# Mutating a minibinder against a Fur family regulator

The target was a Fur family transcriptional regulator from Lactobacillaceae.

Target sequence: MDKSPIAIAVKILKANGYKITRQRQSLLELLAQSGDRYLELTELDRLMRLQFPKMSHNTIYRNVKEFAALGIVEENQNENDGKTEVKLDCNEQHAHHHHFICNQCGKVQELKMCPLSFFSDQLPGAEITGHHFELYGICAECAKKVHA

Starting binder sequence: PSFKERRKLFLERVDIALKEAGFDKEANSFIRVAKDYDESEIEEFIEAYKMDGETEVAEILKKLWEKLR

Every structure and binding outcome here was computed, and nothing was measured.

## Trial 1: S29T+E41K

When it came to S29T+E41K, predicted binding got worse than that of the starting design, the first template. Binder Ser29, in helix 2, had only grazed target Gly17. Binder Glu41, in helix 3, had rested against target Thr59, formed a salt bridge with Arg62 and hydrogen-bonded to Asn63. The variant could not be placed reliably on the target, plausibly because lysine put a positive charge beside that arginine. The template was kept.

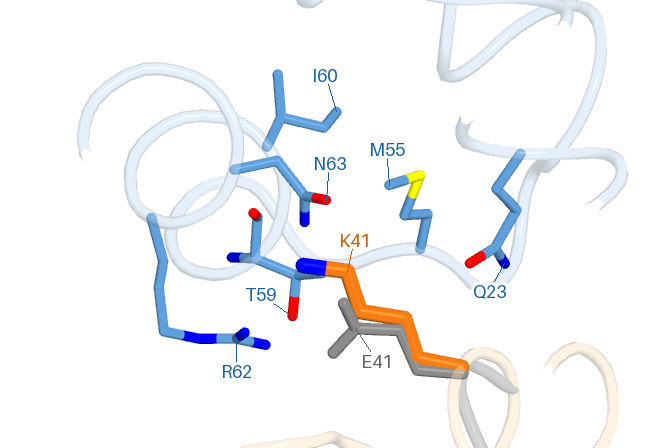
E41K laid onto the template's pose near target Thr59, Arg62 and Asn63, with the old side chain gray, the new one orange and target residues blue. Here and below, any dashes link polar atoms that lie close in one sampled model; only those that persist from model to model count as bonds in the text.

## Trial 2: D36E+E44S

Per the predictions, D36E+E44S appeared to compromise binding. Binder Asp36, in the loop before helix 3, had leaned on target Arg62 and hydrogen-bonded to it through the backbone. Binder Glu44, in helix 3, had lain along target Thr21, Arg22 and Gln23, pairing its charge with Arg22. Serine offers neither that reach nor that charge, which may explain why no convincing complex emerged. Neither mutation was kept.

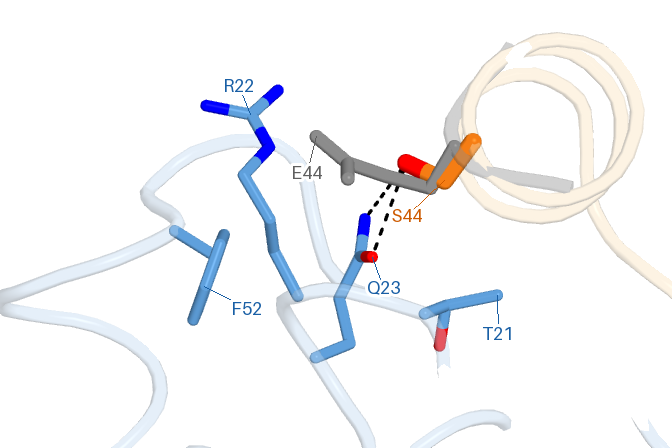
E44S beside target Thr21, Arg22 and Gln23.

## Trial 3: V33Y+D36N

All told, the V33Y+D36N variant was predicted to bind more strongly. In helix 2, binder Val33 had touched target Tyr18. The larger tyrosine kept that contact, extended it to target Gly17 and hydrogen-bonded to the backbone of target Asn16. Meanwhile, binder Asn36 only brushed target Arg62, which the aspartate had held more closely.

The wider reach of tyrosine could have supplied the gain, but so could removing a charge from the binder's acidic loop. The pair became the new template.

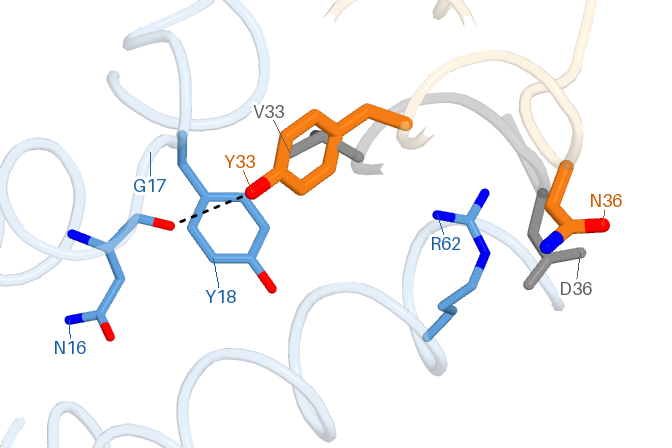
V33Y+D36N with target Asn16, Gly17, Tyr18 and Arg62.

## Trial 4: F45D+E54D

Following F45D+E54D, predicted binding was sharply reduced. Both binder residues had engaged target Lys19: Phe45 packed against it from helix 3, and Glu54 formed a salt bridge from the next loop. The mutations removed an aromatic surface and shortened an acid's reach around the same lysine. With no dependable model of the complex, their effects could not be separated, and the template stayed.

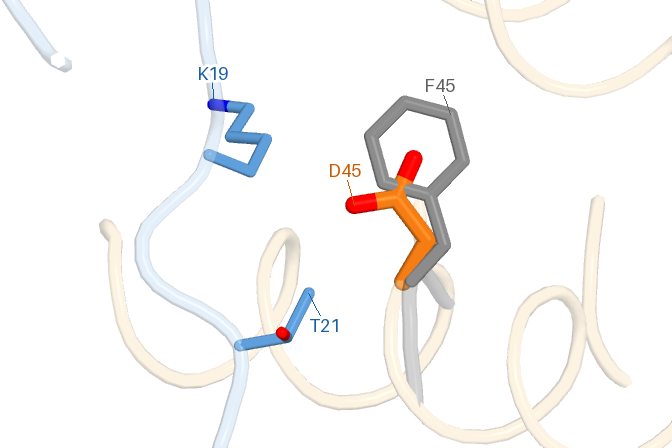
F45D laid onto the template's pose near target Lys19 and Thr21.

## Trial 5: Y33V+D38S

Let's talk about Y33V+D38S. It hurt predicted binding badly. Binder position 33 gave up the tyrosine that had reached target Asn16 and Gly17, although valine had been workable in the starting design. Suspicion therefore fell more on binder Asp38, a loop residue that had hydrogen-bonded to target Ser56 and Thr59. Serine, shorter and neutral, may have been unable to replace its carboxylate. The variant had no clear binding position and was dropped.

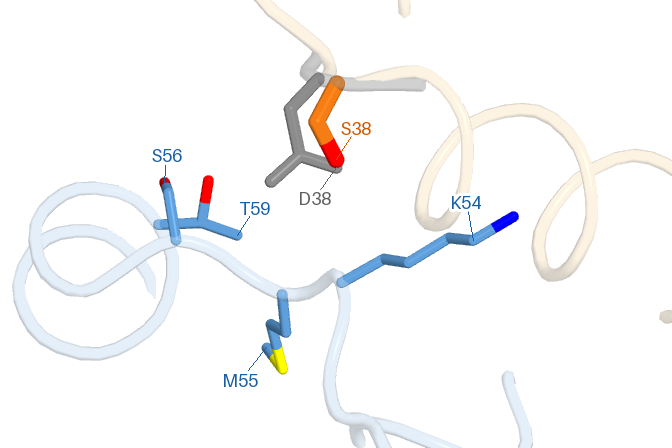
D38S overlaid on the template's pose beside target Ser56 and Thr59.

## Trial 6: D38M+E44D

Now, when it came to D38M+E44D, modelled binding got much worse. Methionine at binder position 38 lacked the oxygens that had suited the hydroxyls of target Ser56 and Thr59. Aspartate at binder position 44 kept its charge but was a carbon shorter, perhaps too short to lie along target Thr21, Arg22 and Gln23. No reliable complex was available to check either idea, and the template stood.

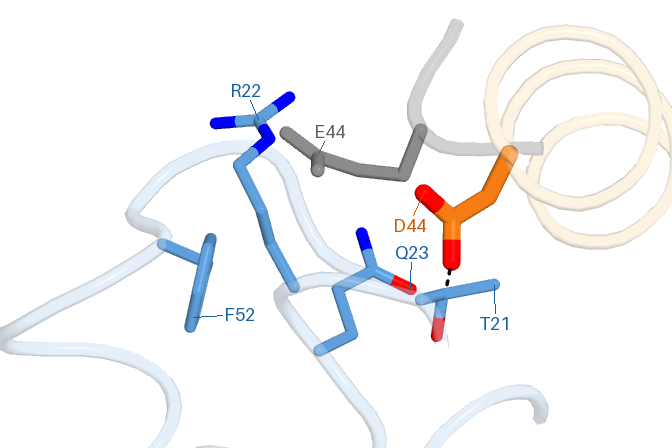
E44D with target Thr21, Arg22, Gln23 and Phe52.

## Trial 7: D38L+E41L

According to the models, D38L+E41L appeared to compromise binding severely. Binder Asp38 and Glu41 had both hydrogen-bonded to target Thr59, with Glu41 also engaging target Arg62 and Asn63. Leucine side chains can pack, but cannot form hydrogen bonds or salt bridges, so they probably left this polar patch unsatisfied. The variant's placement was uncertain, and it was set aside.

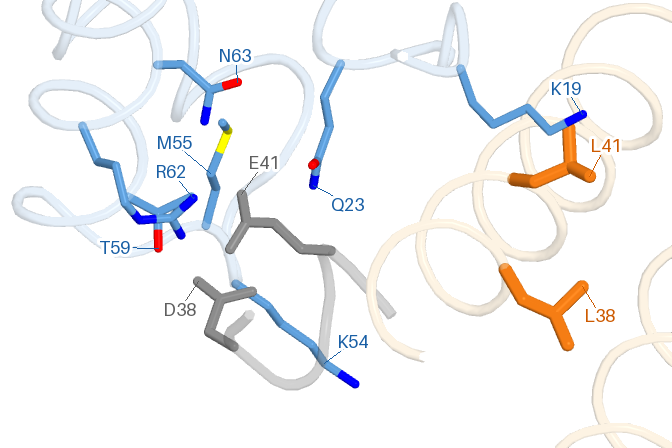
D38L+E41L laid onto the template's pose near target Thr59, Arg62 and Asn63.

## Trial 8: E41Y+E44D

Overall, the E41Y+E44D variant was expected to bind far more weakly. A bulky neutral ring replaced the binder acid facing target Arg62, while the acid facing target Arg22 was shortened. Both salt bridges may have suffered, though the complex was too uncertain to show new contacts. The template was unchanged.

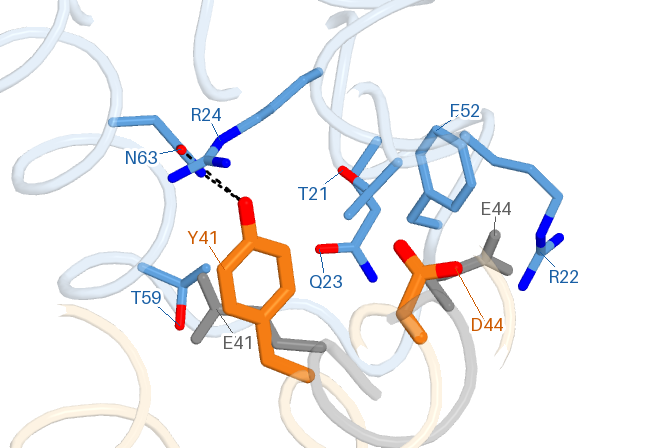
E41Y+E44D among target Arg22, Gln23, Thr59 and Asn63.

## Trial 9: E41K+E44L

After E41K+E44L, computed binding was greatly reduced. The binder's glutamates had complemented target Arg62 and Arg22. Lysine reversed the first charge and leucine erased the second, which likely made helix 3 a poor match for this basic surface. No well-defined complex formed in the model, and both mutations were discarded.

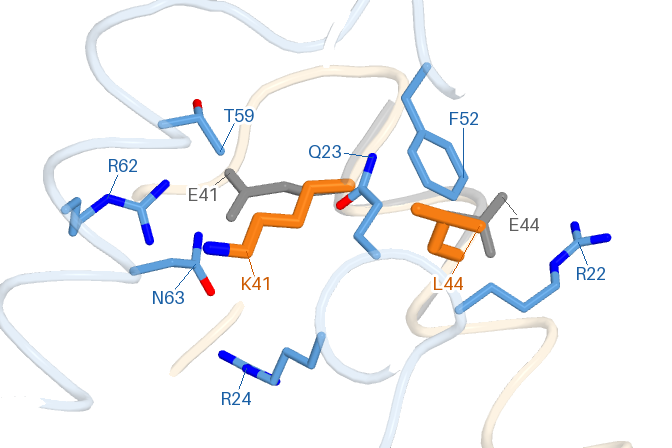
E41K+E44L overlaid on the template's pose near target Arg22, Thr59 and Arg62.

## Trial 10: F45D+A58S

Let's turn to F45D+A58S. It helped predicted binding greatly. Binder Asp45 still packed against target Lys19, as phenylalanine had, and added a salt bridge to target Arg24. Binder position 58, in helix 4, made no lasting target contact as either alanine or serine. Elsewhere, binder Asn36 gained packing and a backbone hydrogen bond with target Arg62, and binder Glu44 bonded to the backbone of target Arg22. Binder Asp38 lost its hydrogen bond to target Ser56.

The new charge pair was the most visible explanation, although an indirect effect of Ser58 remained possible. F45D had fared very differently on the same template in trial 4, so its companion mattered: E54D may have been harmful, A58S helpful, or both. This variant became the template.

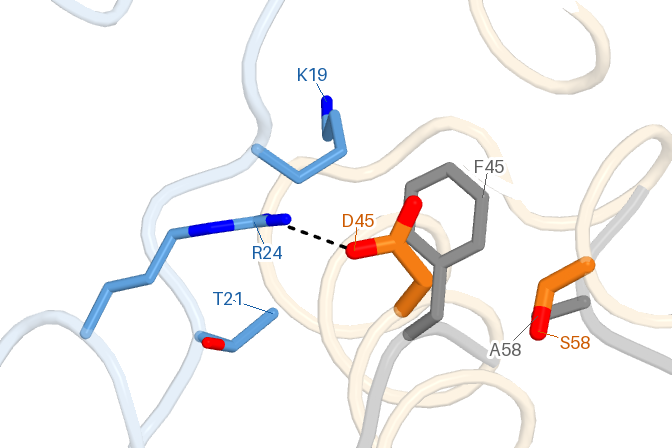
F45D+A58S, with target Lys19, Thr21 and Arg24.

## Trial 11: D38S+D45E

When it came to D38S+D45E, predicted binding got far worse. Binder Asp38 had packed against and hydrogen-bonded to target Thr59, while binder Asp45 had paired with target Arg24. Glutamate preserved the charge at 45 but lengthened the side chain, and serine again removed the carboxylate at 38. Either could have disturbed the fit. The variant lacked a trustworthy placement and was not kept.

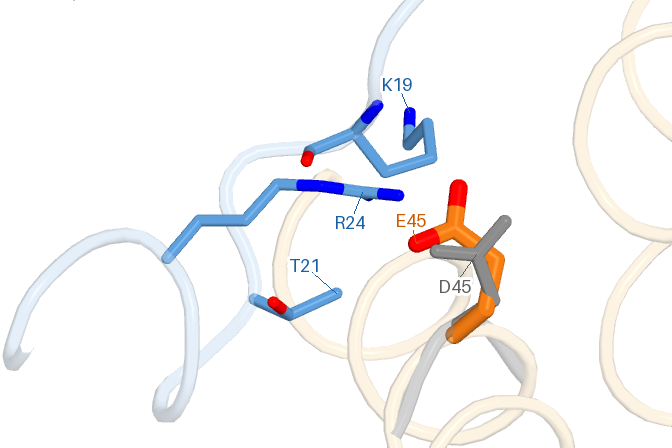
D45E laid onto the template's pose beside target Lys19 and Arg24.

## Trial 12: R32N+D45L

Per the calculations, R32N+D45L appeared to weaken binding greatly. Binder Leu45 still touched target Lys19 but could not form the salt bridge to target Arg24. In helix 2, binder Arg32 had only skimmed target Asn16, and asparagine made no consistent contact. Binder Asn36 also lost its packing against target Arg62, and binder Glu44 its bond to the backbone of target Arg22.

Contacts that had arrived with Asp45 thus left with it, suggesting that its charge mattered beyond simple packing, though R32N may have contributed. The template was retained.

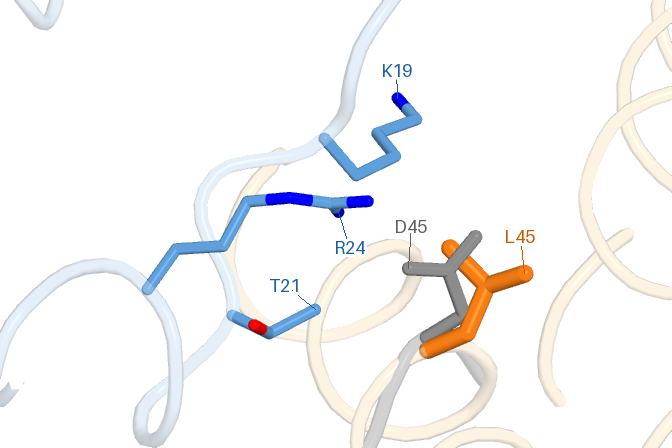
D45L beside target Lys19, Thr21 and Arg24.

## Trial 13: E41S+E44Y

All told, the E41S+E44Y variant was predicted to bind much more weakly. Serine at binder position 41 was probably too short to span target Thr59, Arg62 and Asn63. Tyrosine at binder position 44 put a neutral ring where glutamate had engaged both the side chain and backbone of target Arg22. The modelling gave no firm arrangement, and the template stayed.

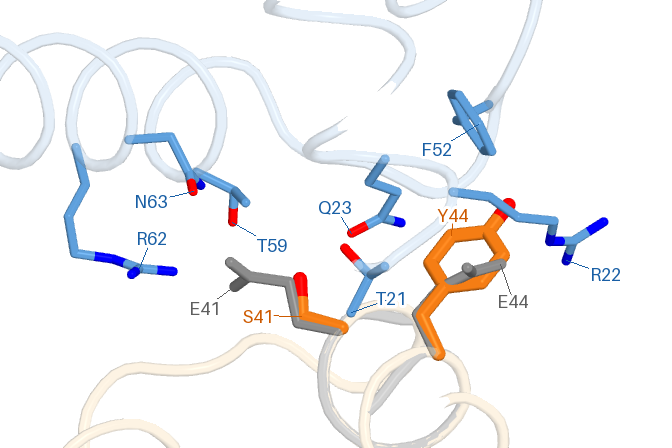
E41S+E44Y overlaid on the template's pose near target Arg22, Arg62 and Asn63.

## Trial 14: N36D+E41D

Following N36D+E41D, modelled binding was steeply reduced. Both binder positions had contacted target Arg62, and the variant could not be positioned with confidence. Aspartate at 36 had been accommodated in the starting design, which made E41D the likelier cause. By that reading, charge alone was insufficient at 41, and glutamate's length was needed to reach target Arg62 and Asn63. Neither mutation was carried forward.

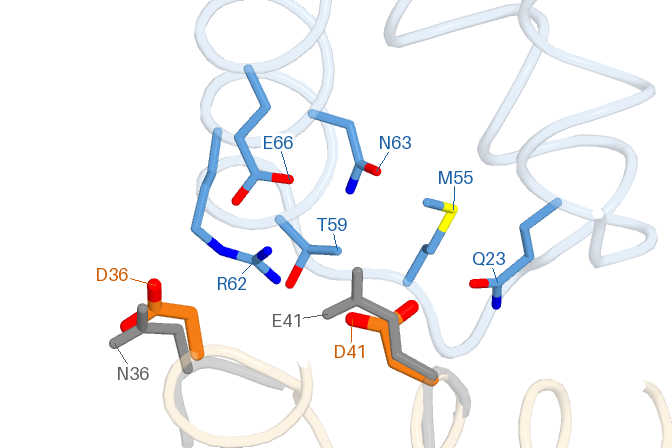
N36D+E41D laid onto the template's pose near target Thr59, Arg62 and Asn63.

## Trial 15: N36Q+E41Y

Consider N36Q+E41Y. It hurt expected binding severely. Binder Asn36 had hydrogen-bonded to target Arg62 through its backbone, something glutamine could in principle also do. Binder Glu41 had used its side-chain charge, which tyrosine could not supply, so that loss seemed the more serious. The new contacts could not be resolved, and the template remained.

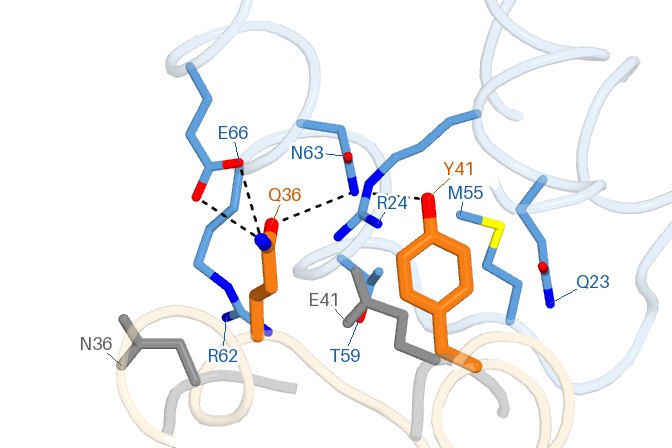
N36Q+E41Y with target Thr59, Arg62, Asn63 and Glu66.

## Trial 16: Y37W+S40M

Now, with Y37W+S40M, predicted binding got worse. Binder Tyr37, in the loop, had hydrogen-bonded to target Arg24, whereas tryptophan made only glancing contact with target Arg24 and Arg62. Binder Ser40, in helix 3, had hydrogen-bonded to target Gln23 and touched Lys54, whereas methionine packed against target Gln23 and Met55. Both mutations traded a hydroxyl for bulk, and the packing apparently did not repay the lost hydrogen bonds. The template was kept.

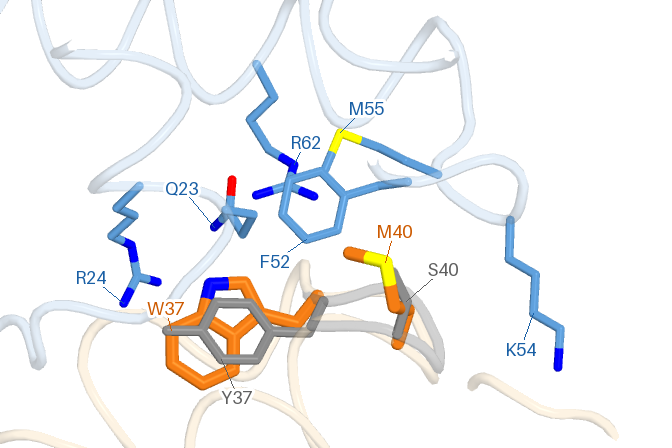
Y37W+S40M among target Gln23, Arg24, Met55 and Arg62.

## Trial 17: Y33W+E41I

Per the predictions, Y33W+E41I appeared to compromise binding heavily. Tryptophan changed the binder ring that had fitted against target Asn16, Gly17 and Tyr18. Isoleucine put a branched hydrocarbon where binder Glu41 had made polar contacts with target Arg62 and Asn63. The result matched every other loss of Glu41, but without a credible complex the tryptophan's share was unknown. The variant was dropped.

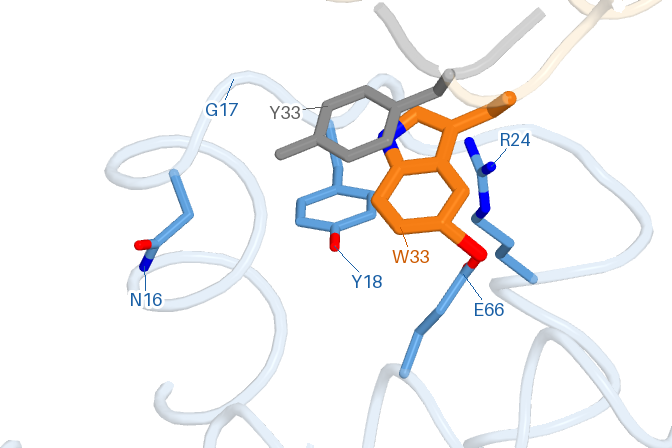
Y33W beside target Asn16, Gly17 and Tyr18.

## Trial 18: Y33V+E43Y

Overall, the Y33V+E43Y variant was computed to bind more strongly. Binder Val33 kept the contact with target Tyr18 but gave up those with Asn16 and Gly17. Binder Arg32 now hydrogen-bonded to the backbone of target Asn16, perhaps compensating, and binder Glu44 gained a bond to the backbone of target Gln23.

Binder position 43, in helix 3, had no persistent target contact before or after, so contacts at the mutated positions did not explain the gain. An indirect shift in how the binder sat was possible. The pair was adopted into the template.

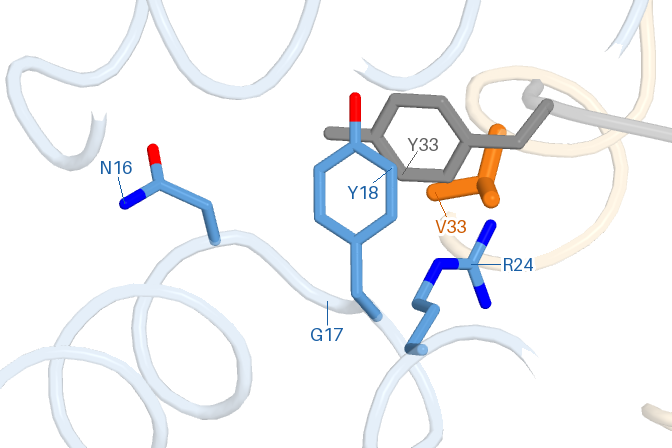
Y33V beside target Asn16, Gly17 and Tyr18.

## Trial 19: E44Q+D45E

Following E44Q+D45E, predicted binding was greatly reduced. Binder Gln44 still packed against target Thr21 and Gln23 and bonded to the Gln23 backbone, but lost the bond to the backbone of target Arg22. Binder Glu45 kept the aspartate's contacts with target Lys19 and Arg24.

A carboxylate can accept hydrogen bonds from neighbouring backbone NH groups through both oxygens, while glutamine's amide replaces one oxygen with a donor. That could explain the missing bond, although the longer side chain at 45 may also have strained the fit. The template stood.

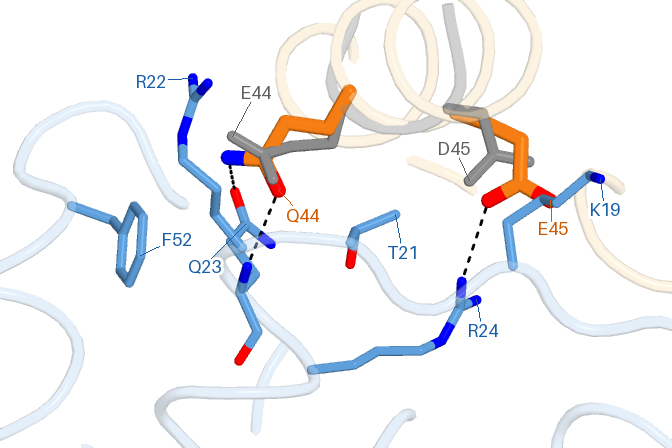
E44Q+D45E with target Lys19, Thr21, Arg22, Gln23 and Arg24.

## The resulting design

The best design came from trial 18 and was predicted to bind far better than the start. It carried D36N+E43Y+F45D+A58S, with position 33 back at valine.

Final binder sequence: PSFKERRKLFLERVDIALKEAGFDKEANSFIRVAKNYDESEIYEDIEAYKMDGETEVSEILKKLWEKLR

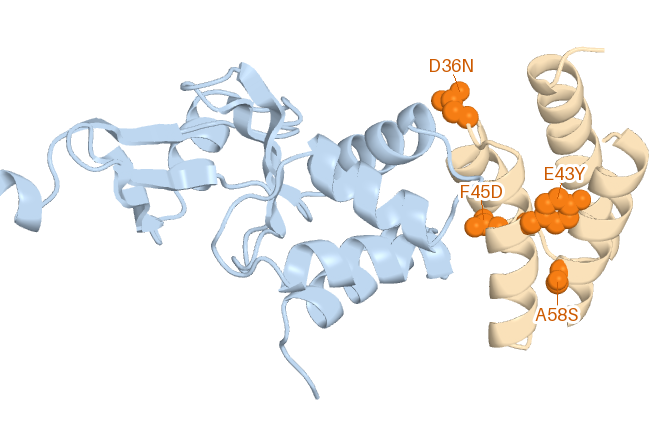
The whole final complex, with the target pale blue, the binder pale orange and side chains that differ from the start as orange spheres.

## What this target wants from a binder

The predictions favored acids of the right length against a basic, polar surface. Binder Glu41 met target Thr59, Arg62 and Asn63, binder Glu44 met the backbone of target Arg22 and Gln23, and binder Asp38 met target Thr59. Every variant that replaced one of these lost ground, although mutations always came in pairs. At binder position 45, the predictions favored aspartate, paired with target Arg24.

Around this core, the favored design kept hydroxyls at binder Tyr37 and Ser40 for target Arg24 and Gln23. It surrounded target Lys19 with packing from binder Asp45, Ala48 and Tyr49 and charge from Asp52 and Glu54. Binder Arg32 bonded to the backbone of target Asn16, and the backbone of binder Asn36 to target Arg62. Binder position 33 accepted valine or tyrosine against target Tyr18, while binder Tyr43 and Ser58 had no clear interface role.

The predictions argued against putting positive, hydrophobic or small neutral side chains in place of the central acids, and against trading hydrogen bonds for bulk. Even swaps between aspartate and glutamate, or from acid to amide, appeared at those central positions only in variants predicted to bind much more weakly.